# A minibinder for a molybdopterin synthase sulfur carrier subunit

The target, the molybdopterin synthase sulfur carrier subunit of a Hyphomonadaceae bacterium: MAQFNVEIELYGAFRDFQQSGNIMLRLPIGANLAAIKAEFIAALKSHDPEFDSEALVEVSAFADDCTILGANYSLAGDAKLAILPPVNGG

The starting binder, 75 residues long: QKFFEGYSSEEWKQEVVAILIKIAKKNPKDPDDFERKLREGFKELEEELPEISDEDKSELEKMADEVVEEYRASQ

Co-folded model of the target and the binder:
Amino acid sequence: MAQFNVEIELYGAFRDFQQSGNIMLRLPIGANLAAIKAEFIAALKSHDPEFDSEALVEVSAFADDCTILGANYSLAGDAKLAILPPVNGG
Amino acid sequence: QKFFEGYSSEEWKQEVVAILIKIAKKNPKDPDDFERKLREGFKELEEELPEISDEDKSELEKMADEVVEEYRASQ
Repeated sequence: MAQFNVEIELYGAFRDFQQSGNIMLRLPIGANLAAIKAEFIAALKSHDPEFDSEALVEVSAFADDCTILGANYSLAGDAKLAILPPVNGG
Repeated sequence: QKFFEGYSSEEWKQEVVAILIKIAKKNPKDPDDFERKLREGFKELEEELPEISDEDKSELEKMADEVVEEYRASQ
């Protein structure tokens, strides 16, 4: 099964989890958003074992340079994505 | 309570608009195409982030109007 590099650029509150970098993931062909979210959560926990904001990832939007990704997204090659969380008002 | 711990609502809206501009600028045919893609991006984002407040939606629409005007003026 083909595996692809997926680079996740961190926006909003996710910037607090990594000061200067993107998170790199390995995901198989056909991975949907649920699979990408799960792998992103696993990567964050690997960087910070005390990471506990899985719910924030679940409600975040993802975008590439062409569109906002939706439920029908299926990974077909290397990708560079942005993750954008919802705003939490004060 | 500071919105500044990580991001504020203002910073969040600016990041949203920046992402949607980047998408709309990829290969627009003309300024009408740019506007259409920008507006589609906002609609798609609202579908993925349904908890956006009515106040934030209204402000994002105003920001989009300004972006479109600036884009048209620059062409």

In the starting model, the binder's first two helices and nearby loops covered a largely nonpolar patch formed by the target's Tyr11, Ala61, Ile68, Leu84, Pro86 and Val87. The target's Arg15 and Asp65 bordered this patch with charges, and its glycine-rich tail lay against the binder's N-terminal loop.

All structures here were computed, and every outcome reflects a prediction model's assessment of the interface rather than a measurement. Each mutant was compared with the parent sequence, meaning the best design up to that point.

1. L49R made predicted affinity fall sharply. The binder's Leu49, in the loop after helix 2, had rested against the target's Ser60, Ala61 and Pro86, and with arginine the model found no reliable pose. A long, charged side chain probably suited this small, mostly nonpolar surface poorly.

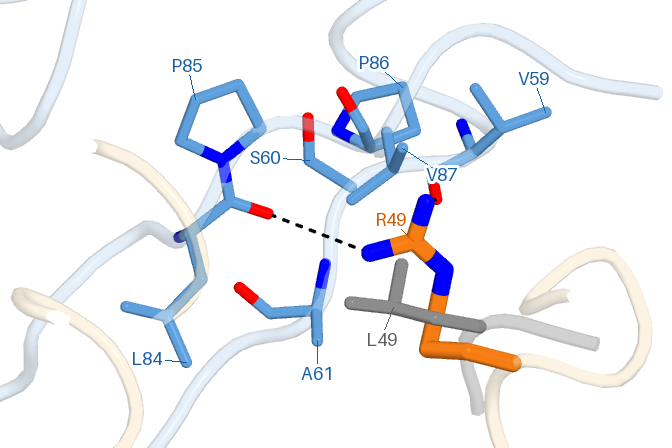
L49R near the target's Ser60, Ala61 and Pro86, with the old side chain in gray, the new one in orange and target residues in blue. In every panel, a dashed line is a polar contact in that particular model; the description keeps to bonds found in a majority of the models.

2. W12F ranked lower than the parent sequence. Trp12, on the binder's helix 1, had touched the target's Pro86 and Val87 and hydrogen-bonded to the backbone of Pro85. The mutant's placement was uncertain. Phenylalanine is smaller and lacks the indole NH, so it presumably gave up the bond and some packing.

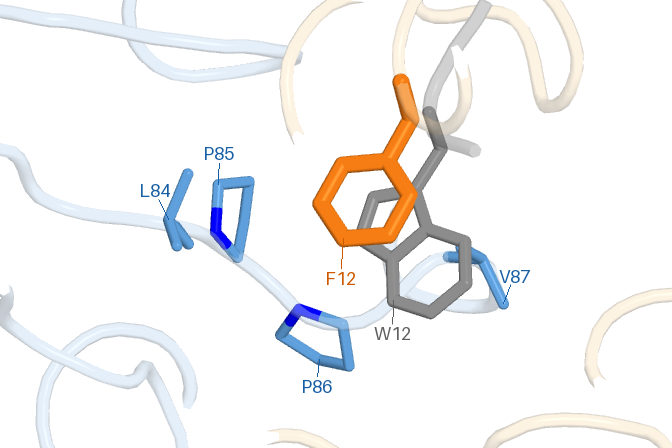
W12F beside the target's Pro85, Pro86 and Val87.

3. With L45Y, the binder was less likely to bind, by the model. Leu45 on helix 2 had leaned on the target's Ile68, whereas the tyrosine mutant could not be docked with confidence. A rigid ring tipped with a hydroxyl may have fitted badly where leucine sat.

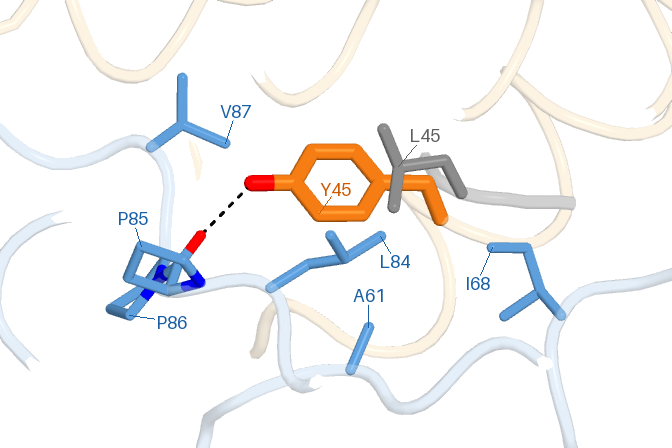
L45Y with the target's Ala61, Ile68 and Leu84.

4. L45Q ranked far lower. No dependable pose replaced the one in which Leu45 met the target's Ile68. Glutamine is close to leucine in size, so its polar amide was the likely problem, since burying such a group is costly without hydrogen-bonding partners.

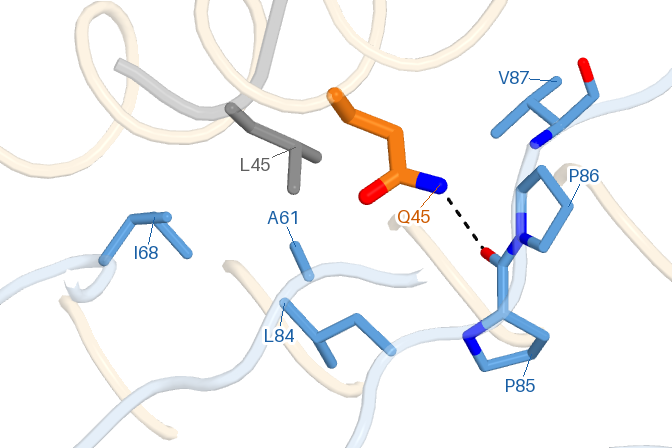
L45Q with the target's Ala61, Ile68 and Leu84.

5. Predicted affinity dropped steeply with K26I. The binder's Lys26, just past helix 1, had lain along the target's Asp65 and Cys66 and formed a salt bridge with Asp65. Isoleucine cannot pair with a carboxylate, which may explain why the model no longer settled on a complex.

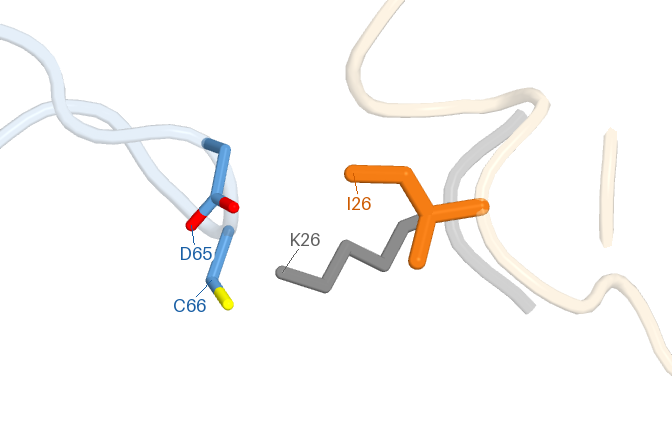
K26I, laid onto the earlier design's pose, near the target's Asp65 and Cys66.

6. L20Q left the binder much less likely to bind, by the model. Leu20 on helix 1 had been another partner of the target's Ile68, and the mutant's position was unresolved. Glutamine probably disrupted the nonpolar cluster there, and perhaps the binder's own helix packing too.

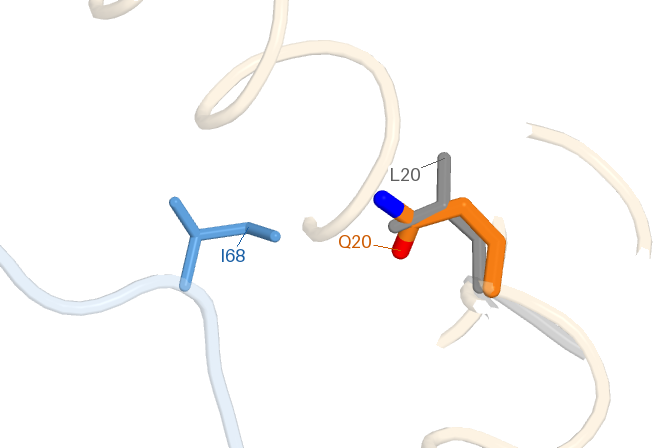
L20Q beside the target's Ile68.

7. L45A brought a large fall in predicted affinity, with no trustworthy pose. Alanine is nonpolar but was probably too short to take over leucine's contact with the target's Ile68. Together with the tyrosine and glutamine mutants, this suggested that position 45 depended on both shape and hydrophobicity.

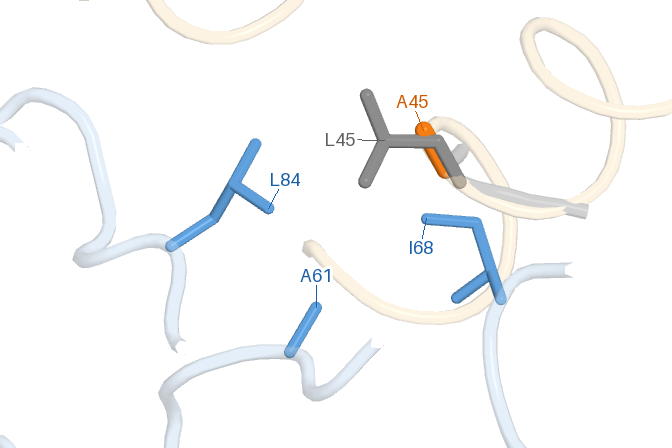
L45A with the target's Ala61, Ile68 and Leu84.

8. E15Y ranked well below the parent sequence. Glu15 on helix 1 had touched the target's Tyr11, hydrogen-bonded to the Gly12 backbone and formed a salt bridge with Arg15. The mutant gave no convincing complex, plausibly because a bulky, neutral ring could not do the work of a carboxylate.

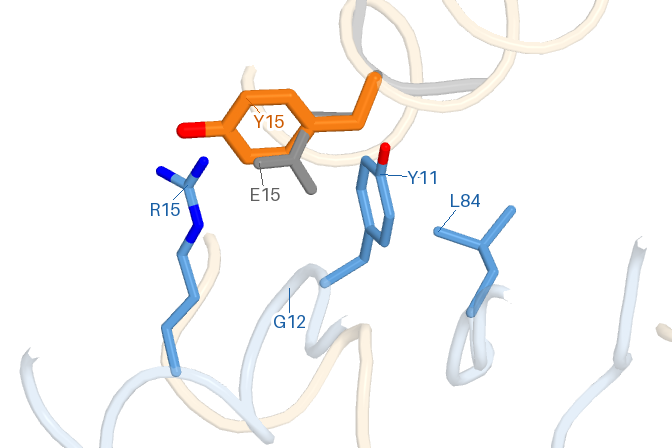
E15Y, laid onto the earlier design's pose, near the target's Tyr11, Gly12 and Arg15.

9. For F3L, predicted affinity fell a long way. Phe3, in the binder's N-terminal loop, had lain on the target's Gly89 and Gly90, while the leucine version had no well-defined pose. Glycines leave the backbone exposed, and a flat ring may have covered it better than a branched chain.

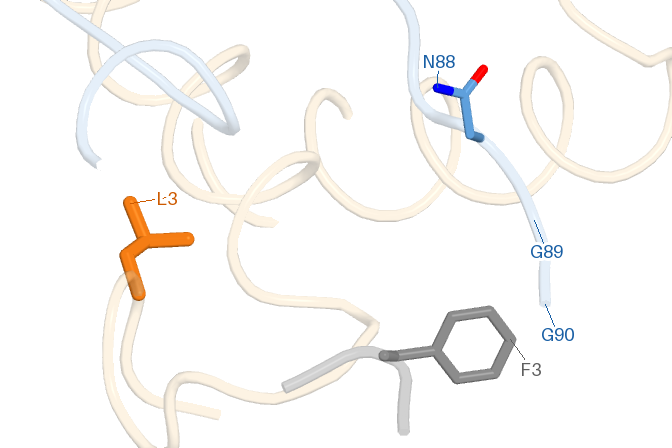
F3L, laid onto the earlier design's pose, by the target's Asn88, Gly89 and Gly90.

10. W12D made binding less likely, by the model, and the pose became doubtful. Aspartate offers neither tryptophan's broad face for the target's Pro86 and Val87 nor a donor for the Pro85 backbone. Both replacements at this position thus pointed to a role for the indole.

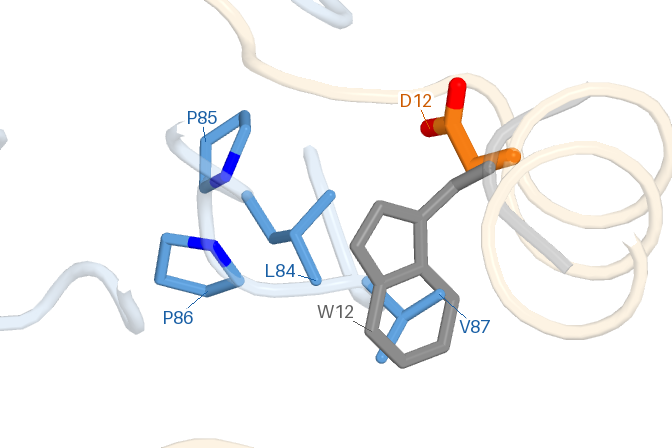
W12D beside the target's Pro85, Pro86 and Val87.

11. With E15D, predicted affinity rose sharply. Asp15 kept the glutamate's contacts with the target's Tyr11, Gly12 and Arg15. Elsewhere, the binder's Phe3 reached the target's Asp16, Phe4 made a backbone hydrogen bond to that same residue, and Ile19 met the target's Ala82. The binder's Tyr7 and Val16 lost touch with Ala13 and Leu84, respectively. The shorter acid may have let helix 1 seat differently while preserving the salt bridge. This mutant became the parent sequence.

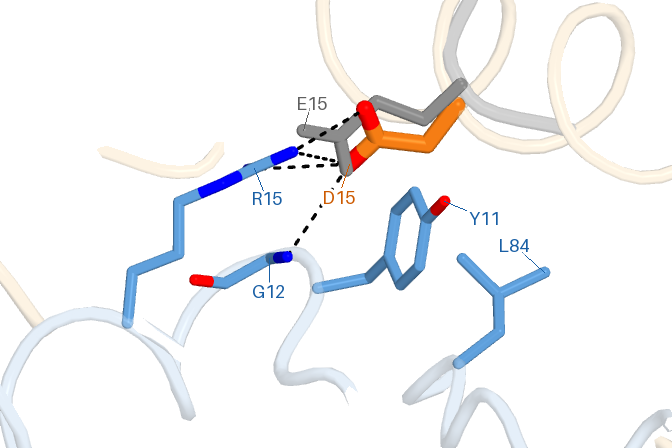
E15D with the target's Tyr11, Gly12 and Arg15.

12. I19Y ranked far below the new parent sequence. Ile19 on helix 1 had nestled among the target's Tyr11, Ala82 and Leu84. Tyrosine was probably too large for that space, and the model could not place the mutant reliably.

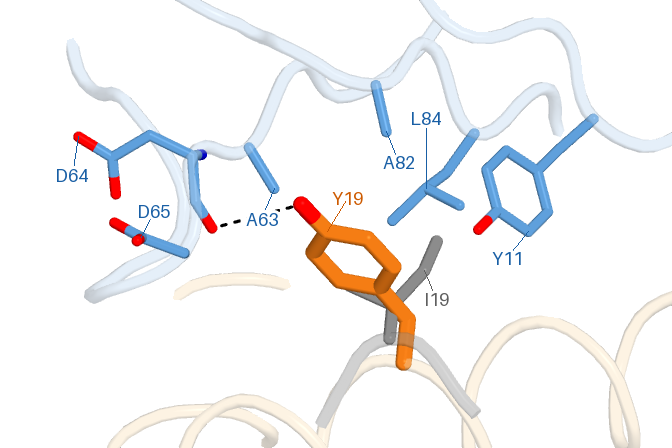
I19Y among the target's Tyr11, Ala82 and Leu84.

13. D56E left predicted affinity essentially unchanged. Asp56 on helix 3 had only grazed the target's Val87, and the longer glutamate made fuller contact. The binder's Phe4 also reached the target's Gly89, but Phe3 and Phe4 both let go of Asp16. These shifts may have cancelled out, and the change was not kept.

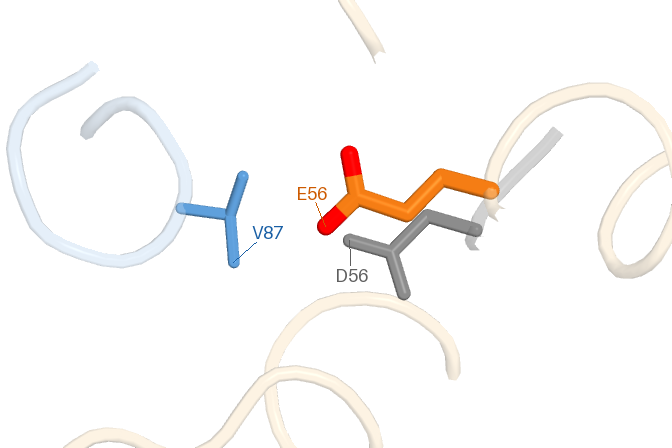
D56E near the target's Val87.

14. D56N ranked higher. Like the aspartate, Asn56 merely brushed the target's Val87. The binder's Tyr7 regained the target's Ala13 and Trp12 settled against Pro86, while Lys22 lost a hydrogen bond to Tyr11. Since glutamate had not helped, removing the negative charge may have mattered, though the local contacts did not show why. The change joined E15D in the parent sequence.

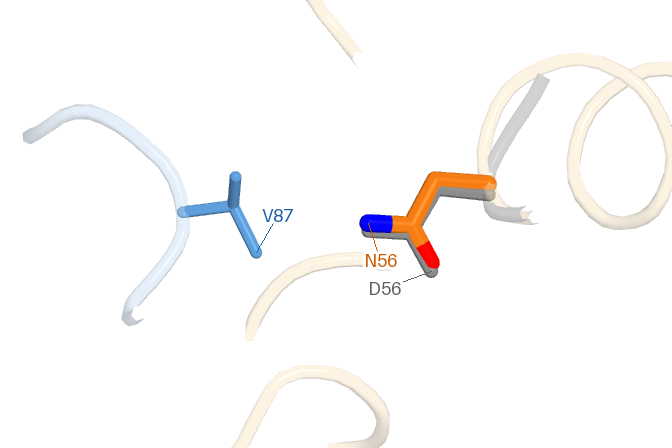
D56N near the target's Val87.

15. After E40R, the binder was about as likely to bind as before, by the model. Neither side chain at this helix 2 position touched the target consistently, which probably explained why a charge reversal was tolerated. The binder's Tyr7 slipped off the target's Ala13, and the parent sequence stayed as it was.

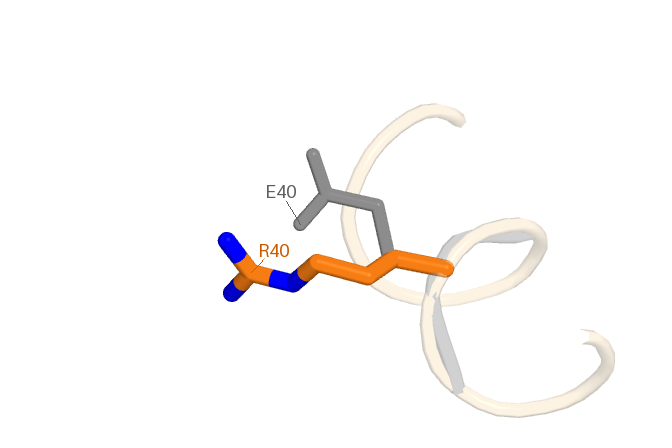
E40R, with no target residue close enough to be drawn.

16. K2N ranked level with the parent sequence and was not carried forward. Lys2, in the binder's N-terminal loop, had only just reached the target's Asp16, and asparagine made no lasting contact. So slight an interaction apparently contributed little.

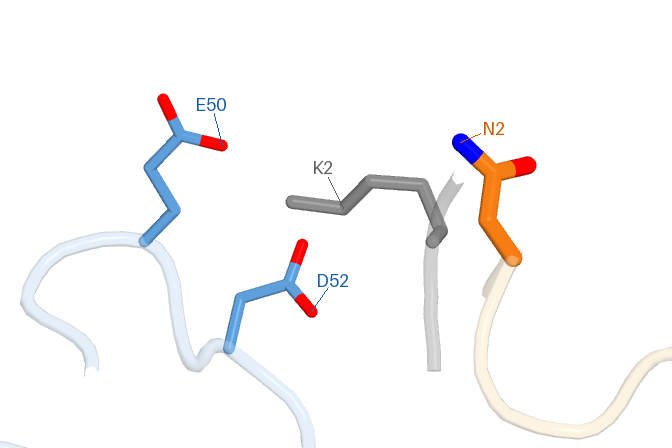
K2N near the target's Glu50 and Asp52.

17. E44L+S58K raised predicted affinity. On helix 2, Leu44 lay against the target's Ile68 as Glu44 had, while position 58 on helix 3 made no persistent target contact as either serine or lysine. The binder's Lys22 recovered its hydrogen bond to the target's Tyr11. Leucine is a plausible better match for Ile68, but the changes were tested only together, so neither could be credited alone. Both were kept.

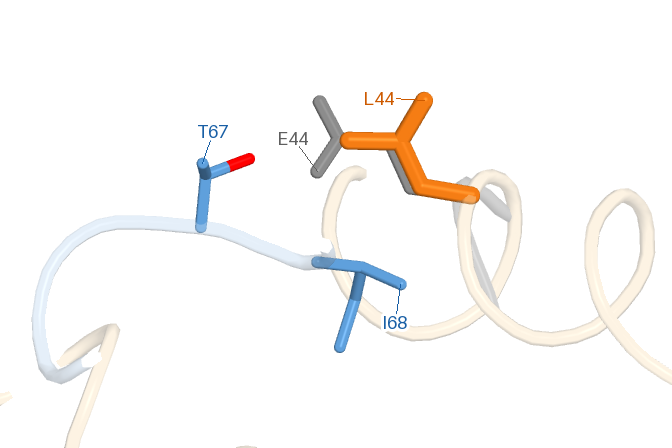
E44L beside the target's Thr67 and Ile68.

The best design overall carried E15D+E44L+D56N+S58K and ranked far above the start, with a confidently predicted interface.

Its sequence: QKFFEGYSSEEWKQDVVAILIKIAKKNPKDPDDFERKLREGFKLLEEELPEISDENKKELEKMADEVVEEYRASQ

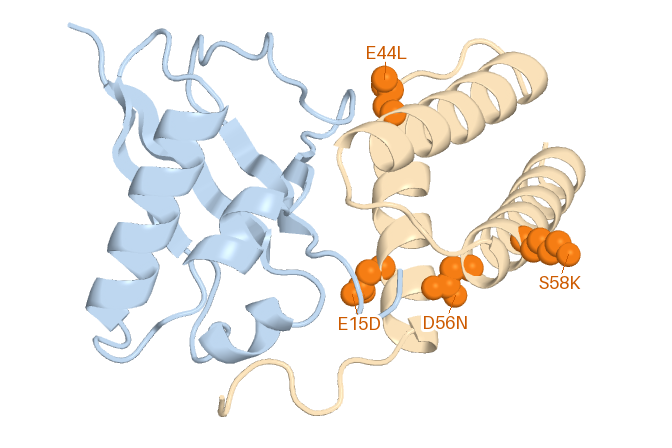
The whole final complex, with the target in pale blue, the binder in pale orange and the side chains that differ from the start as orange spheres.

In this final model, the binder's Phe3 sat against the target's Phe17, Asp48 and Phe51, and Phe4 against Ala13 and Leu56. The target's terminal Gly90 was hydrogen-bonded by the binder's Ser53 and Asn56, and its Glu9 formed a salt bridge with the binder's Lys22.

For this target, the predictions favor a closely fitted nonpolar centre. On the binder, that means leucines at 20 and 45 by the target's Ile68, isoleucine at 19 between Tyr11 and Leu84, and leucine at 49 against Ala61 and Pro86. They also favor phenylalanine at 3 and tryptophan at 12, where the indole can both pack and bond to the target's Pro85 backbone. At the edges, they favor complementary charges: an acid at 15, preferably aspartate, for the target's Arg15, and lysine at 26 for its Asp65. Asparagine is preferred to either acid at 56, while Leu44 and Lys58 are supported only as a pair, and positions 2 and 40 appear tolerant. The changes to avoid are polar or charged groups in the nonpolar centre, tyrosine at 19 or 45, smaller side chains at 3, 12 or 45, and loss of the charge at 15 or 26.